Engineer: The target is a DUF721 domain-containing protein from Aureispira: MGFDIERENKKLRYRRTNDAPVGSVILRMLKAYGIEDKYFEARAKQLWHETMGPTISGYTQNIYVKNRKLYITISSASLRQEISYSKEKIRTFINEGIGQDFIKAVMIW

The starting nanobody, numbered sequentially along its chain, is: EVQLVESGGGLVQAGESLRLSCAASGSVFLIREMGWYRQPPGKQREGVAAIDDDGNTNYAESVKGRFAISKANAKNTVYLQMNSLRPEDTAVYYCKVRRLGFPYWGQGTQVTVSS

Co-folded model of the target and the binder:
């Protein structure tokens, strides 16, 4: 008799009734299923395109997350140079949008 | 994209003051520089004042000491305080921002200084 339905119901009710930090339960699940990078990659892609606008999005070839690093490939050499001056601002912006300090570095290729 | 809305233009007499405002909206993350240009009647557009991320300002010689640029970062808004206006300051004044190397321009606001 290892499973405790009342304890599970309390976890579900706690999440529903409190403004606890978004993702505390979700984060544990993502880590348990080994999909944390993929989840935050999707969030980062969304934030990038929503925030940077269609012009910058049109130059953005790929966005991916690996080992807590955010990789952004940019088709324009001059734009790559401009973005490279703001790596820390981009890191902070993405982490704020995803709700935790998950991205440790931004790589512009 | 970046949308720019200018305000504050008008008709004033020589020696008076006027304050222009330009609010940026839309894709405003990583705007590096905001500034003002003007186009006098029949002449080419010329730079007037600019302010960068760090608050460094730059002015055309013809307006130094009379014009002051400032910004409100929380509002993504740049201001141009124009004092001791002269008839030769008459122009369409344009707001410009530079974001990641890309320039964006406002529609312009008329400033007319009568003698």
């Amino acid at each position: 008799m290892g499973f405790d339905i009342e304890r599970e119901n309390k976890k579900l009710r706690y999440r529903r009734t409190n403004d606890a930090p978004v993702g505390s339960v979700i984060l544990r699940m993502l880590k348990a299923y080994g999909i944390e990078d993929k989840y935050f990659e999707a969030r980062a892609k969304q934030l990038w395109h929503e925030t940077m606008g269609p012009t910058i999005s049109g130059y953005t070839q790929n966005i991916y997350v690996k080992n807590r690093k955010l990789y952004i490939t940019i088709s324009s050499a001059s734009l790559r140079q401009e973005i490279s001056y703001s790596k820390e601002k981009i890191r902070t912006f993405i982490n704020e949008g995803i709700g935790q300090d998950f991205i440790k570095a931004v790589m512009i290729w | 994209e970046v949308q720019l809305v200018e305000s504050g233009g008008g008709l004033v007499q020589a020696g008076e003051s006027l304050r222009l405002s330009c609010a940026a909206s839309g894709s405003v993350f990583l705007i590096r520089e905001m500034g003002w240009y003007r186009q006098p009647p029949g002449k080419q557009r010329e730079g007037v004042a600019a302010i960068d991320d760090d608050g460094n300002t730059n002015y055309a010689e013809s307006v130094k000491g009379r014009f002051a640029i400032s910004k409100a970062n929380a509002k993504n808004t740049v201001y141009l305080q124009m004092n001791s206006l002269r008839p030769e300051d008459t122009a369409v004044y344009y707001c410009k921002v530079r974001r990641l190397g890309f320039p964006y321009w406002g529609q312009g606001t008329q400033v007319t200084v009568s003698s």

Analyst: All structures and binding effects here are computed from modelled interfaces rather than measured.

Engineer: What does Phe29Trp do in the binder's CDR1?

Analyst: It is predicted to weaken binding. Phe29 rests against the target's Thr51, Met52, Lys89, Ile90 and Phe93, a largely nonpolar patch suited to an aromatic ring. The tryptophan variant has no reliable pose, so the cause is unclear.

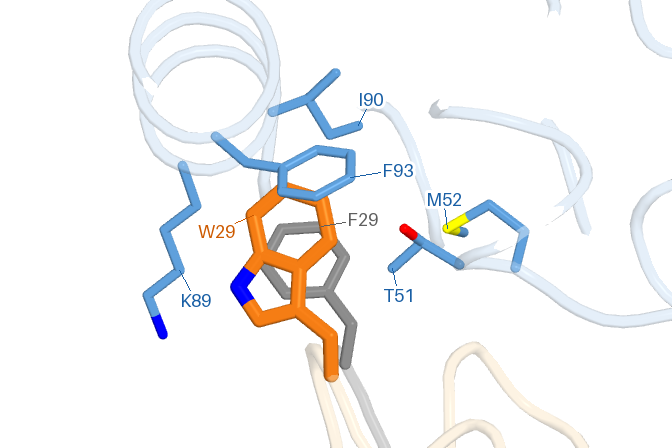
Phe29Trp overlaid on the earlier pose near Met52, Ile90 and Phe93, with the old side chain gray, the new one orange and target residues blue. Each close-up shows one of several predicted models, with close polar atoms joined by dashes; some don't hold up in repeat predictions, and the text doesn't count them.

Engineer: And Phe29Trp + Leu100Ile, which also changes CDR3?

Analyst: The pair is predicted to weaken binding greatly. Leu100 normally nestles among the target's Ile56, Leu79, Glu82 and Ile83. No dependable pose emerges, but the loss exceeds that of Phe29Trp alone, hinting that isoleucine's branch near the backbone fits poorly.

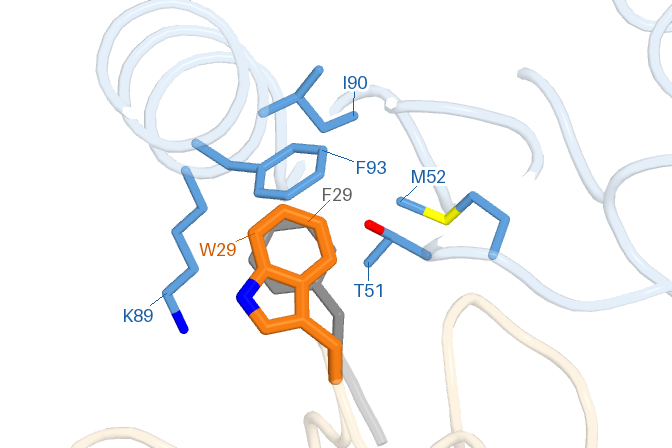
Phe29Trp beside the target's Thr51, Met52, Lys89, Ile90 and Phe93.

Engineer: What about Arg32Tyr, in CDR1?

Analyst: Predicted binding weakens sharply. Arg32 forms a salt bridge with the target's Glu82 and hydrogen bonds to that residue's backbone and to Ser86. The variant cannot be placed with confidence, though tyrosine lacks the charge needed for that bridge.

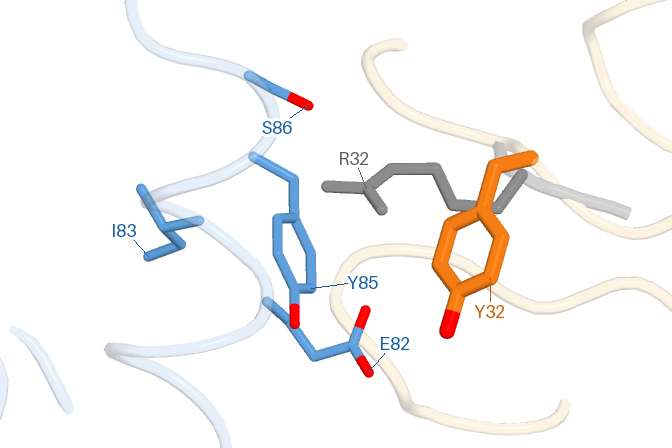
Arg32Tyr overlaid on the earlier pose near the target's Glu82 and Ser86.

Engineer: How does Leu100Lys fare?

Analyst: It is predicted to weaken binding substantially, and its pose is uncertain. Although the target's Glu82 is nearby, leucine's other partners are hydrophobic, and burying a charge among them is probably costly.

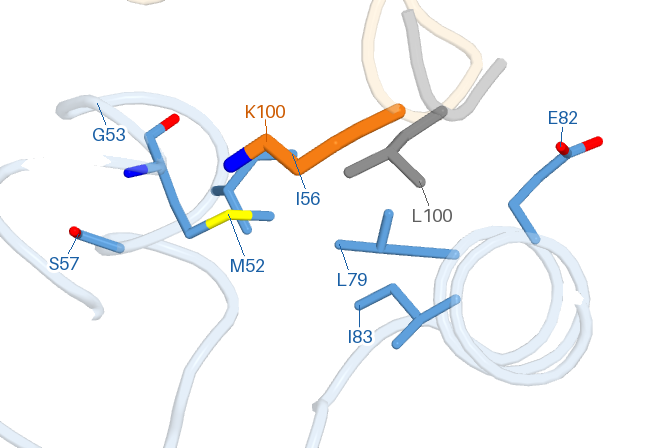
Leu100Lys overlaid on the earlier pose among the target's Ile56, Leu79, Glu82 and Ile83.

Engineer: Take Ser27Arg, in CDR1.

Analyst: Weaker binding is predicted. Ser27 only grazes the target's Thr51, Met52 and Gly53, and with no trustworthy pose for arginine, the contacts don't explain the loss.

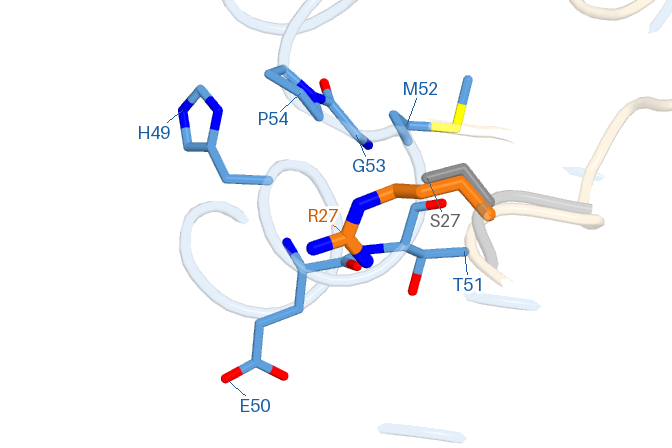
Ser27Arg overlaid on the earlier pose near the target's Thr51, Met52 and Gly53.

Engineer: What comes of Phe29Trp + Gly101Val?

Analyst: This pair is predicted to strengthen binding and becomes the incumbent. Trp29 keeps phenylalanine's partners. In CDR3, Gly101 hardly reached the target's Glu82, whereas valine lies against Ser78, Leu79 and Glu82. The binder's Arg32 gains packing with Glu82, while its Leu30 loses Lys89 and Ile90. Since Phe29Trp alone was unfavorable, valine's added surface probably drives the gain, though it is never tried by itself.

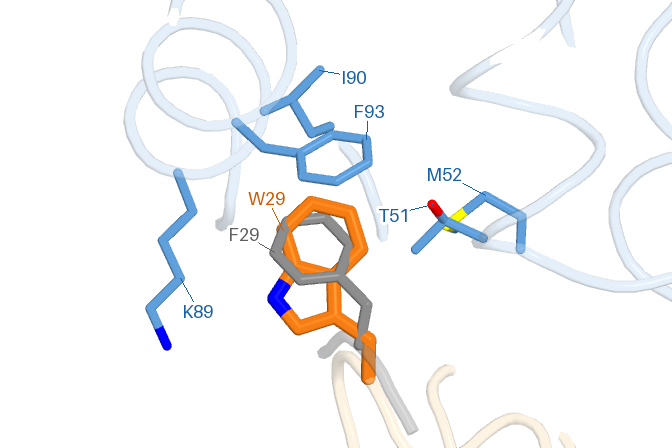
Phe29Trp with the target's Thr51, Met52, Lys89, Ile90 and Phe93.

Engineer: On that new base, what about Leu30Phe + Val101Tyr?

Analyst: Together they are predicted to weaken binding markedly. In CDR1, Phe30 keeps leucine's contacts with the target's Met52 and Ser86 and adds Trp48, Ile83 and Ile90. Tyr101 hydrogen bonds to Glu82 but lets go of Leu79. Elsewhere, Glu82 loses its packing with the binder's Arg32 and a salt bridge with Arg98, and the binder's Phe102 leaves Ile56. The larger rings may displace useful neighbors, but neither can be singled out.

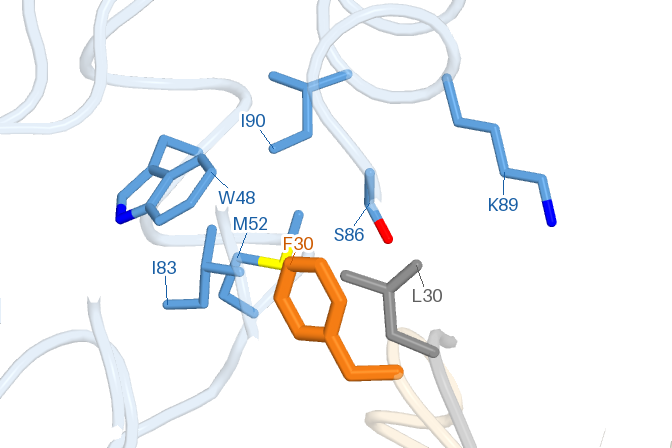
Leu30Phe among the target's Trp48, Met52, Ile83, Ser86 and Ile90.

Engineer: And Arg32Phe + Leu100Tyr?

Analyst: The prediction is weaker binding. Phe32 merely brushes the target's Glu82 and Ser86, giving up arginine's salt bridge and hydrogen bonds. Tyr100 retains leucine's partners, reaches Met52 and hydrogen bonds to Ser86. Those gains may not repay the lost polar network, though the two effects cannot be separated.

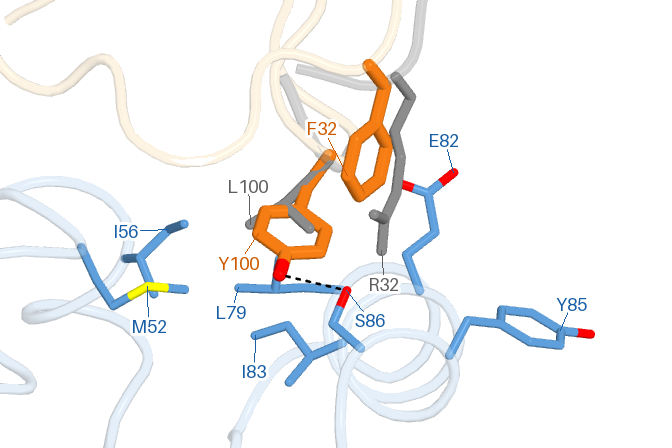
Arg32Phe and Leu100Tyr near the target's Met52, Ile56, Leu79, Glu82 and Ser86.

Engineer: What happens with Phe102Leu, in CDR3?

Analyst: It is predicted to weaken binding. Phe102 spans the target's Thr55, Ile56, Tyr59 and Leu79, while leucine holds only Thr55 and Ile56. Being hydrophobic seems insufficient here without the ring's reach.

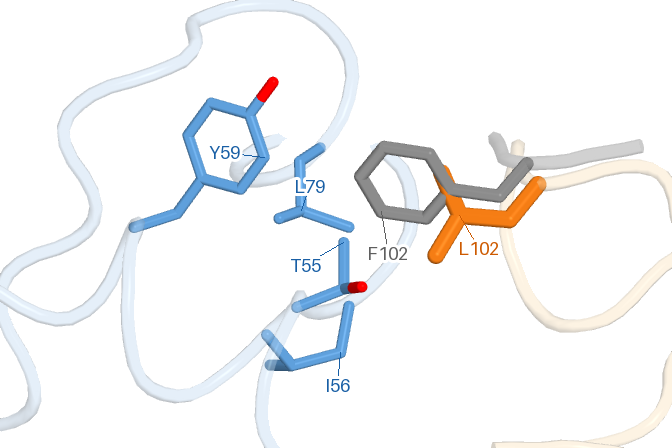
Phe102Leu beside the target's Thr55, Ile56, Tyr59 and Leu79.

Engineer: How about Arg99Leu, in the same loop?

Analyst: Binding is predicted to weaken considerably. Arg99 lies along the target's Met52 and hydrogen bonds to its backbone. Leucine does neither and only skims Ile56, and the binder's Trp29 slips off Thr51. New hydrogen bonds from the binder's Glu1 and Ser27 apparently fail to compensate.

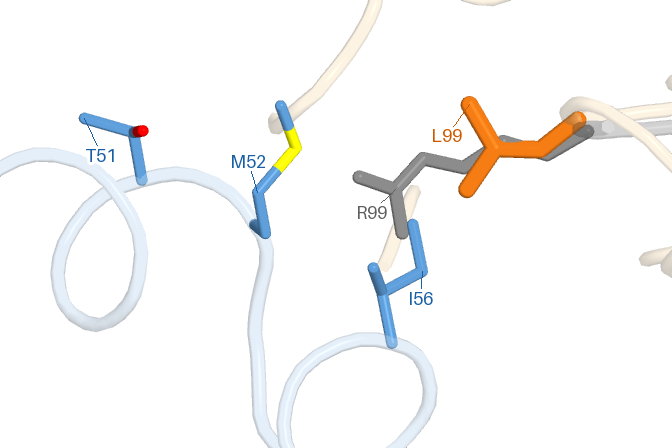
Arg99Leu near the target's Thr51, Met52 and Ile56.

Engineer: What is the outcome for Ser27Thr + Leu30Arg?

Analyst: A large weakening of binding is predicted, with no credible pose. Ser27 had little contact to lose, while Leu30 sat against the target's Met52 and Ser86. Arginine there might be repelled by the target's Lys89, but either mutation could be responsible.

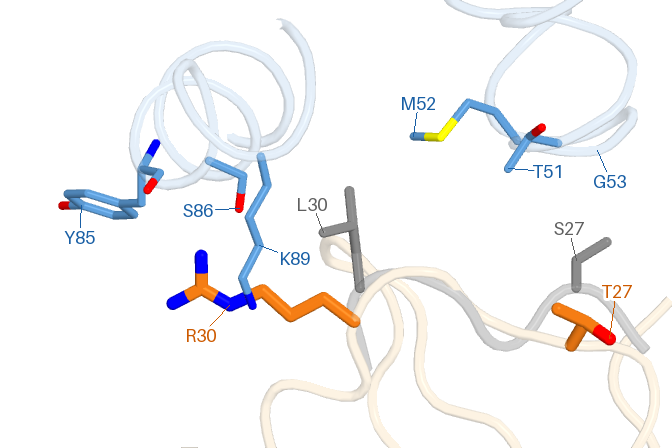
Ser27Thr and Leu30Arg overlaid on the earlier pose near the target's Thr51, Met52, Ser86 and Lys89.

Engineer: And for Leu30Val + Arg32Ile?

Analyst: These are predicted to weaken binding severely, and the pose is unresolved. Valine is shorter than the leucine that reached the target's Met52, and isoleucine cannot supply arginine's polar bonds to Glu82 and Ser86. Both may contribute.

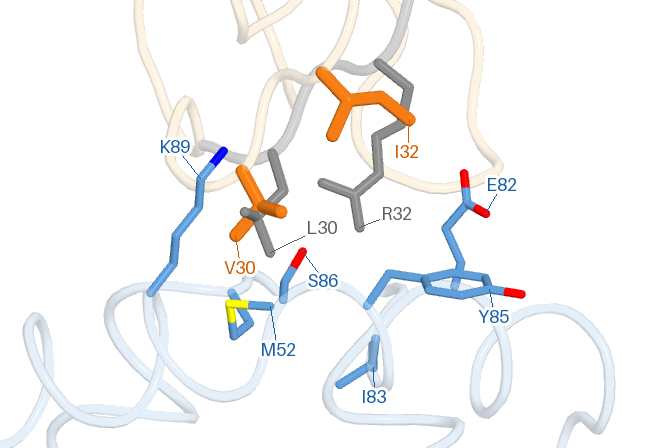
Leu30Val and Arg32Ile near the target's Met52, Glu82 and Ser86.

Engineer: What does Arg99Phe do?

Analyst: It is predicted to weaken binding, though less than leucine did. The ring covers the target's Met52 and Ile56 but cannot make arginine's hydrogen bond. The binder's Trp29 trades its packing on Lys89 for hydrogen bonds to Lys89 and Thr51. Keeping contact with Met52 may soften the loss.

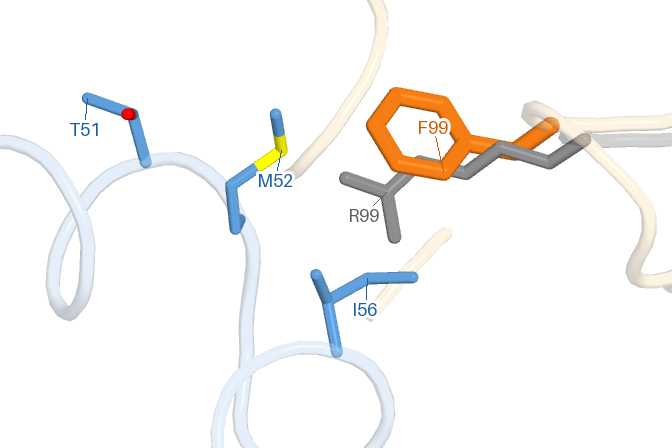
Arg99Phe beside the target's Thr51, Met52 and Ile56.

Engineer: How does Asp53Glu, in CDR2, compare?

Analyst: It is predicted to strengthen binding, so it joins Trp29 and Val101 in the incumbent. Asp53 formed a salt bridge with the target's Lys89 in the starting design, but had no stable contact after Phe29Trp + Gly101Val. The longer glutamate just reaches Lys89. Charge attraction may help, though so light a contact does not fully explain the gain.

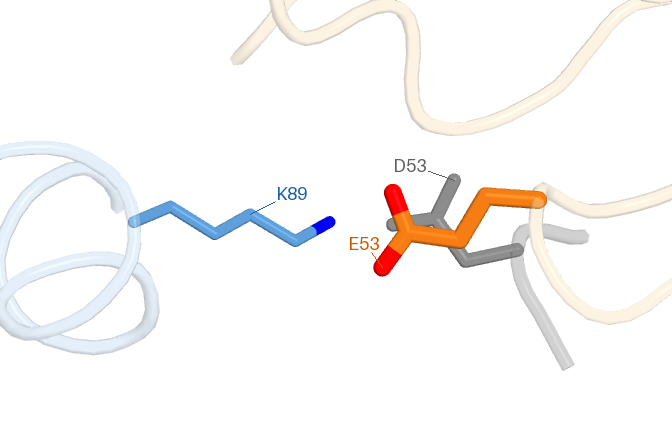
Asp53Glu beside the target's Lys89.

Engineer: What about Arg99Lys?

Analyst: Predicted binding weakens. Lysine preserves the charge and the hydrogen bond to the backbone of the target's Met52, but leans on Ile56 instead of Met52, and the binder's Val101 loses Ser78. Along with the leucine and phenylalanine results, this suggests arginine is favored for both bonding to Met52 and packing against it.

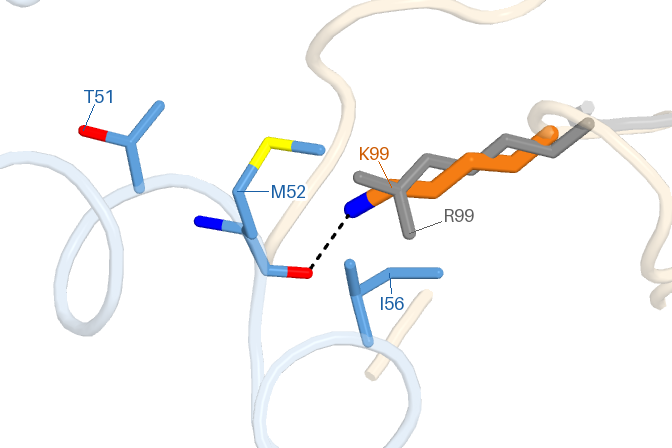
Arg99Lys near the target's Thr51, Met52 and Ile56.

Engineer: And Trp29His + Leu100Met?

Analyst: They are predicted to weaken binding greatly, and the nanobody adopts a different pose. His29 abandons the patch around the target's Ile90 and Phe93 for Glu82. Met100 keeps Ile56 and Ile83 and adds Met52, but loses Leu79 and Glu82. A smaller, more polar ring may anchor CDR1 poorly, although the shift cannot be pinned on either mutation.

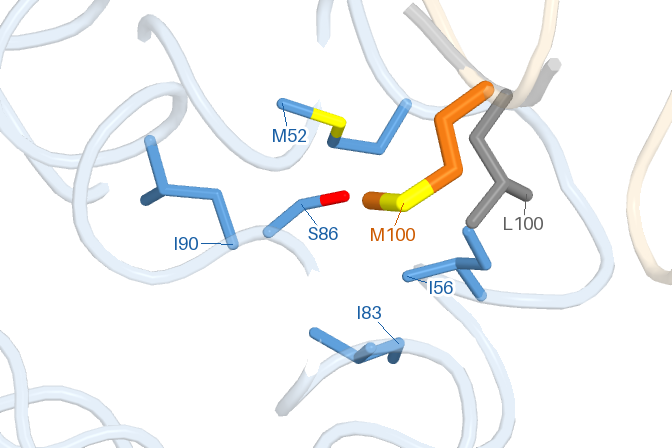
Leu100Met near the target's Met52, Ile56 and Ile83, with the earlier binder overlaid on the new pose.

Engineer: Where does Leu100Arg land?

Analyst: Much weaker binding is predicted, without a reliable pose. As with lysine, the likely trouble is a long, charged side chain replacing leucine among the target's Ile56, Leu79 and Ile83.

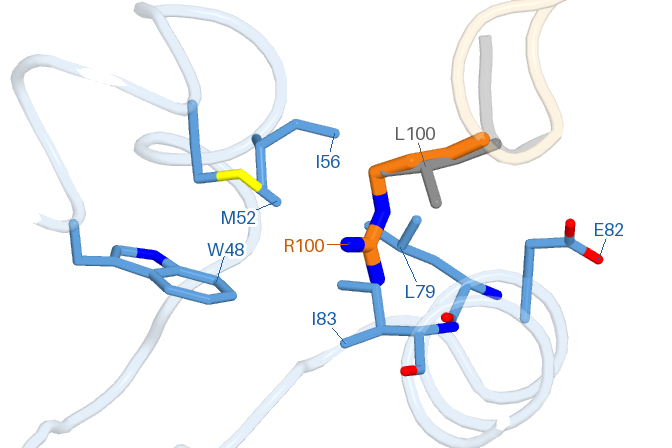
Leu100Arg overlaid on the earlier pose among the target's Ile56, Leu79, Glu82 and Ile83.

Engineer: What follows from Trp29Phe + Arg32Asn?

Analyst: The combination is predicted to weaken binding. Phe29 touches the same residues as tryptophan. Asn32 removes a positive charge near the target's Lys89, but scarcely reaches Glu82 and forfeits the salt bridge and hydrogen bonds. That points toward position 32, without isolating it.

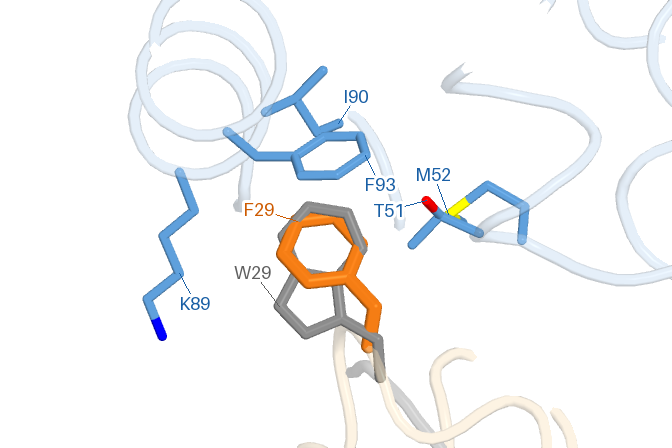
Trp29Phe with the target's Thr51, Met52, Lys89, Ile90 and Phe93.

Engineer: And Glu53Asp + Phe102Ser?

Analyst: Binding is predicted to weaken sharply. Asp53 regains a salt bridge with the target's Lys89, but Ser102 holds none of phenylalanine's contacts, and the binder's Val101 loses Ser78. Undoing the favorable Asp53Glu probably costs something, and the missing ring plausibly costs more, in line with Phe102Leu.

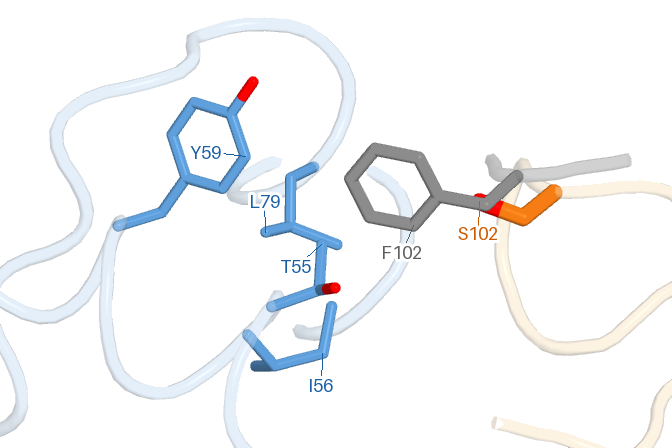
Phe102Ser near the target's Thr55, Ile56, Tyr59 and Leu79.

Engineer: Which design comes out best overall?

Analyst: The one carrying Phe29Trp + Asp53Glu + Gly101Val. It is predicted to bind far more strongly than the start, with moderate confidence in its modelled interface.

Its sequence is: EVQLVESGGGLVQAGESLRLSCAASGSVWLIREMGWYRQPPGKQREGVAAIDEDGNTNYAESVKGRFAISKANAKNTVYLQMNSLRPEDTAVYYCKVRRLVFPYWGQGTQVTVSS

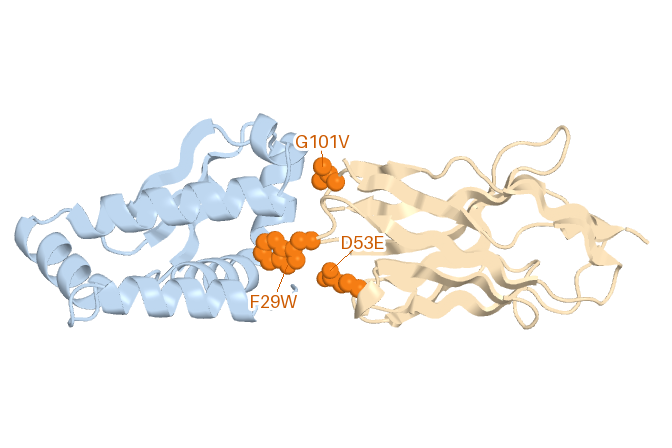
The whole final complex, with the target pale blue, the binder pale orange and side chains that differ from the start as orange spheres.

Engineer: So what does this target want from a binder?

Analyst: The predictions favor nonpolar packing on its helices, supported by well-placed arginines. In the binder's CDR3, that means leucine at 100 against the target's Ile56, Leu79 and Ile83, valine at 101 by Ser78 and Leu79, and phenylalanine at 102 reaching Tyr59. In CDR1, they favor an aromatic ring at 29 over the target's Met52, Ile90 and Phe93, with no clear advantage for tryptophan itself. Leucine stays at 30, although its alternatives appear only in pairs.

Among the binder's polar residues, they favor Arg32 for the target's Glu82 and Ser86, Arg99 for Met52, and Glu53 near Lys89. They argue against a positive charge at 100, a smaller side chain at 102, replacing Arg32 or Arg99, and gaining new contacts at the expense of those around the target's Glu82.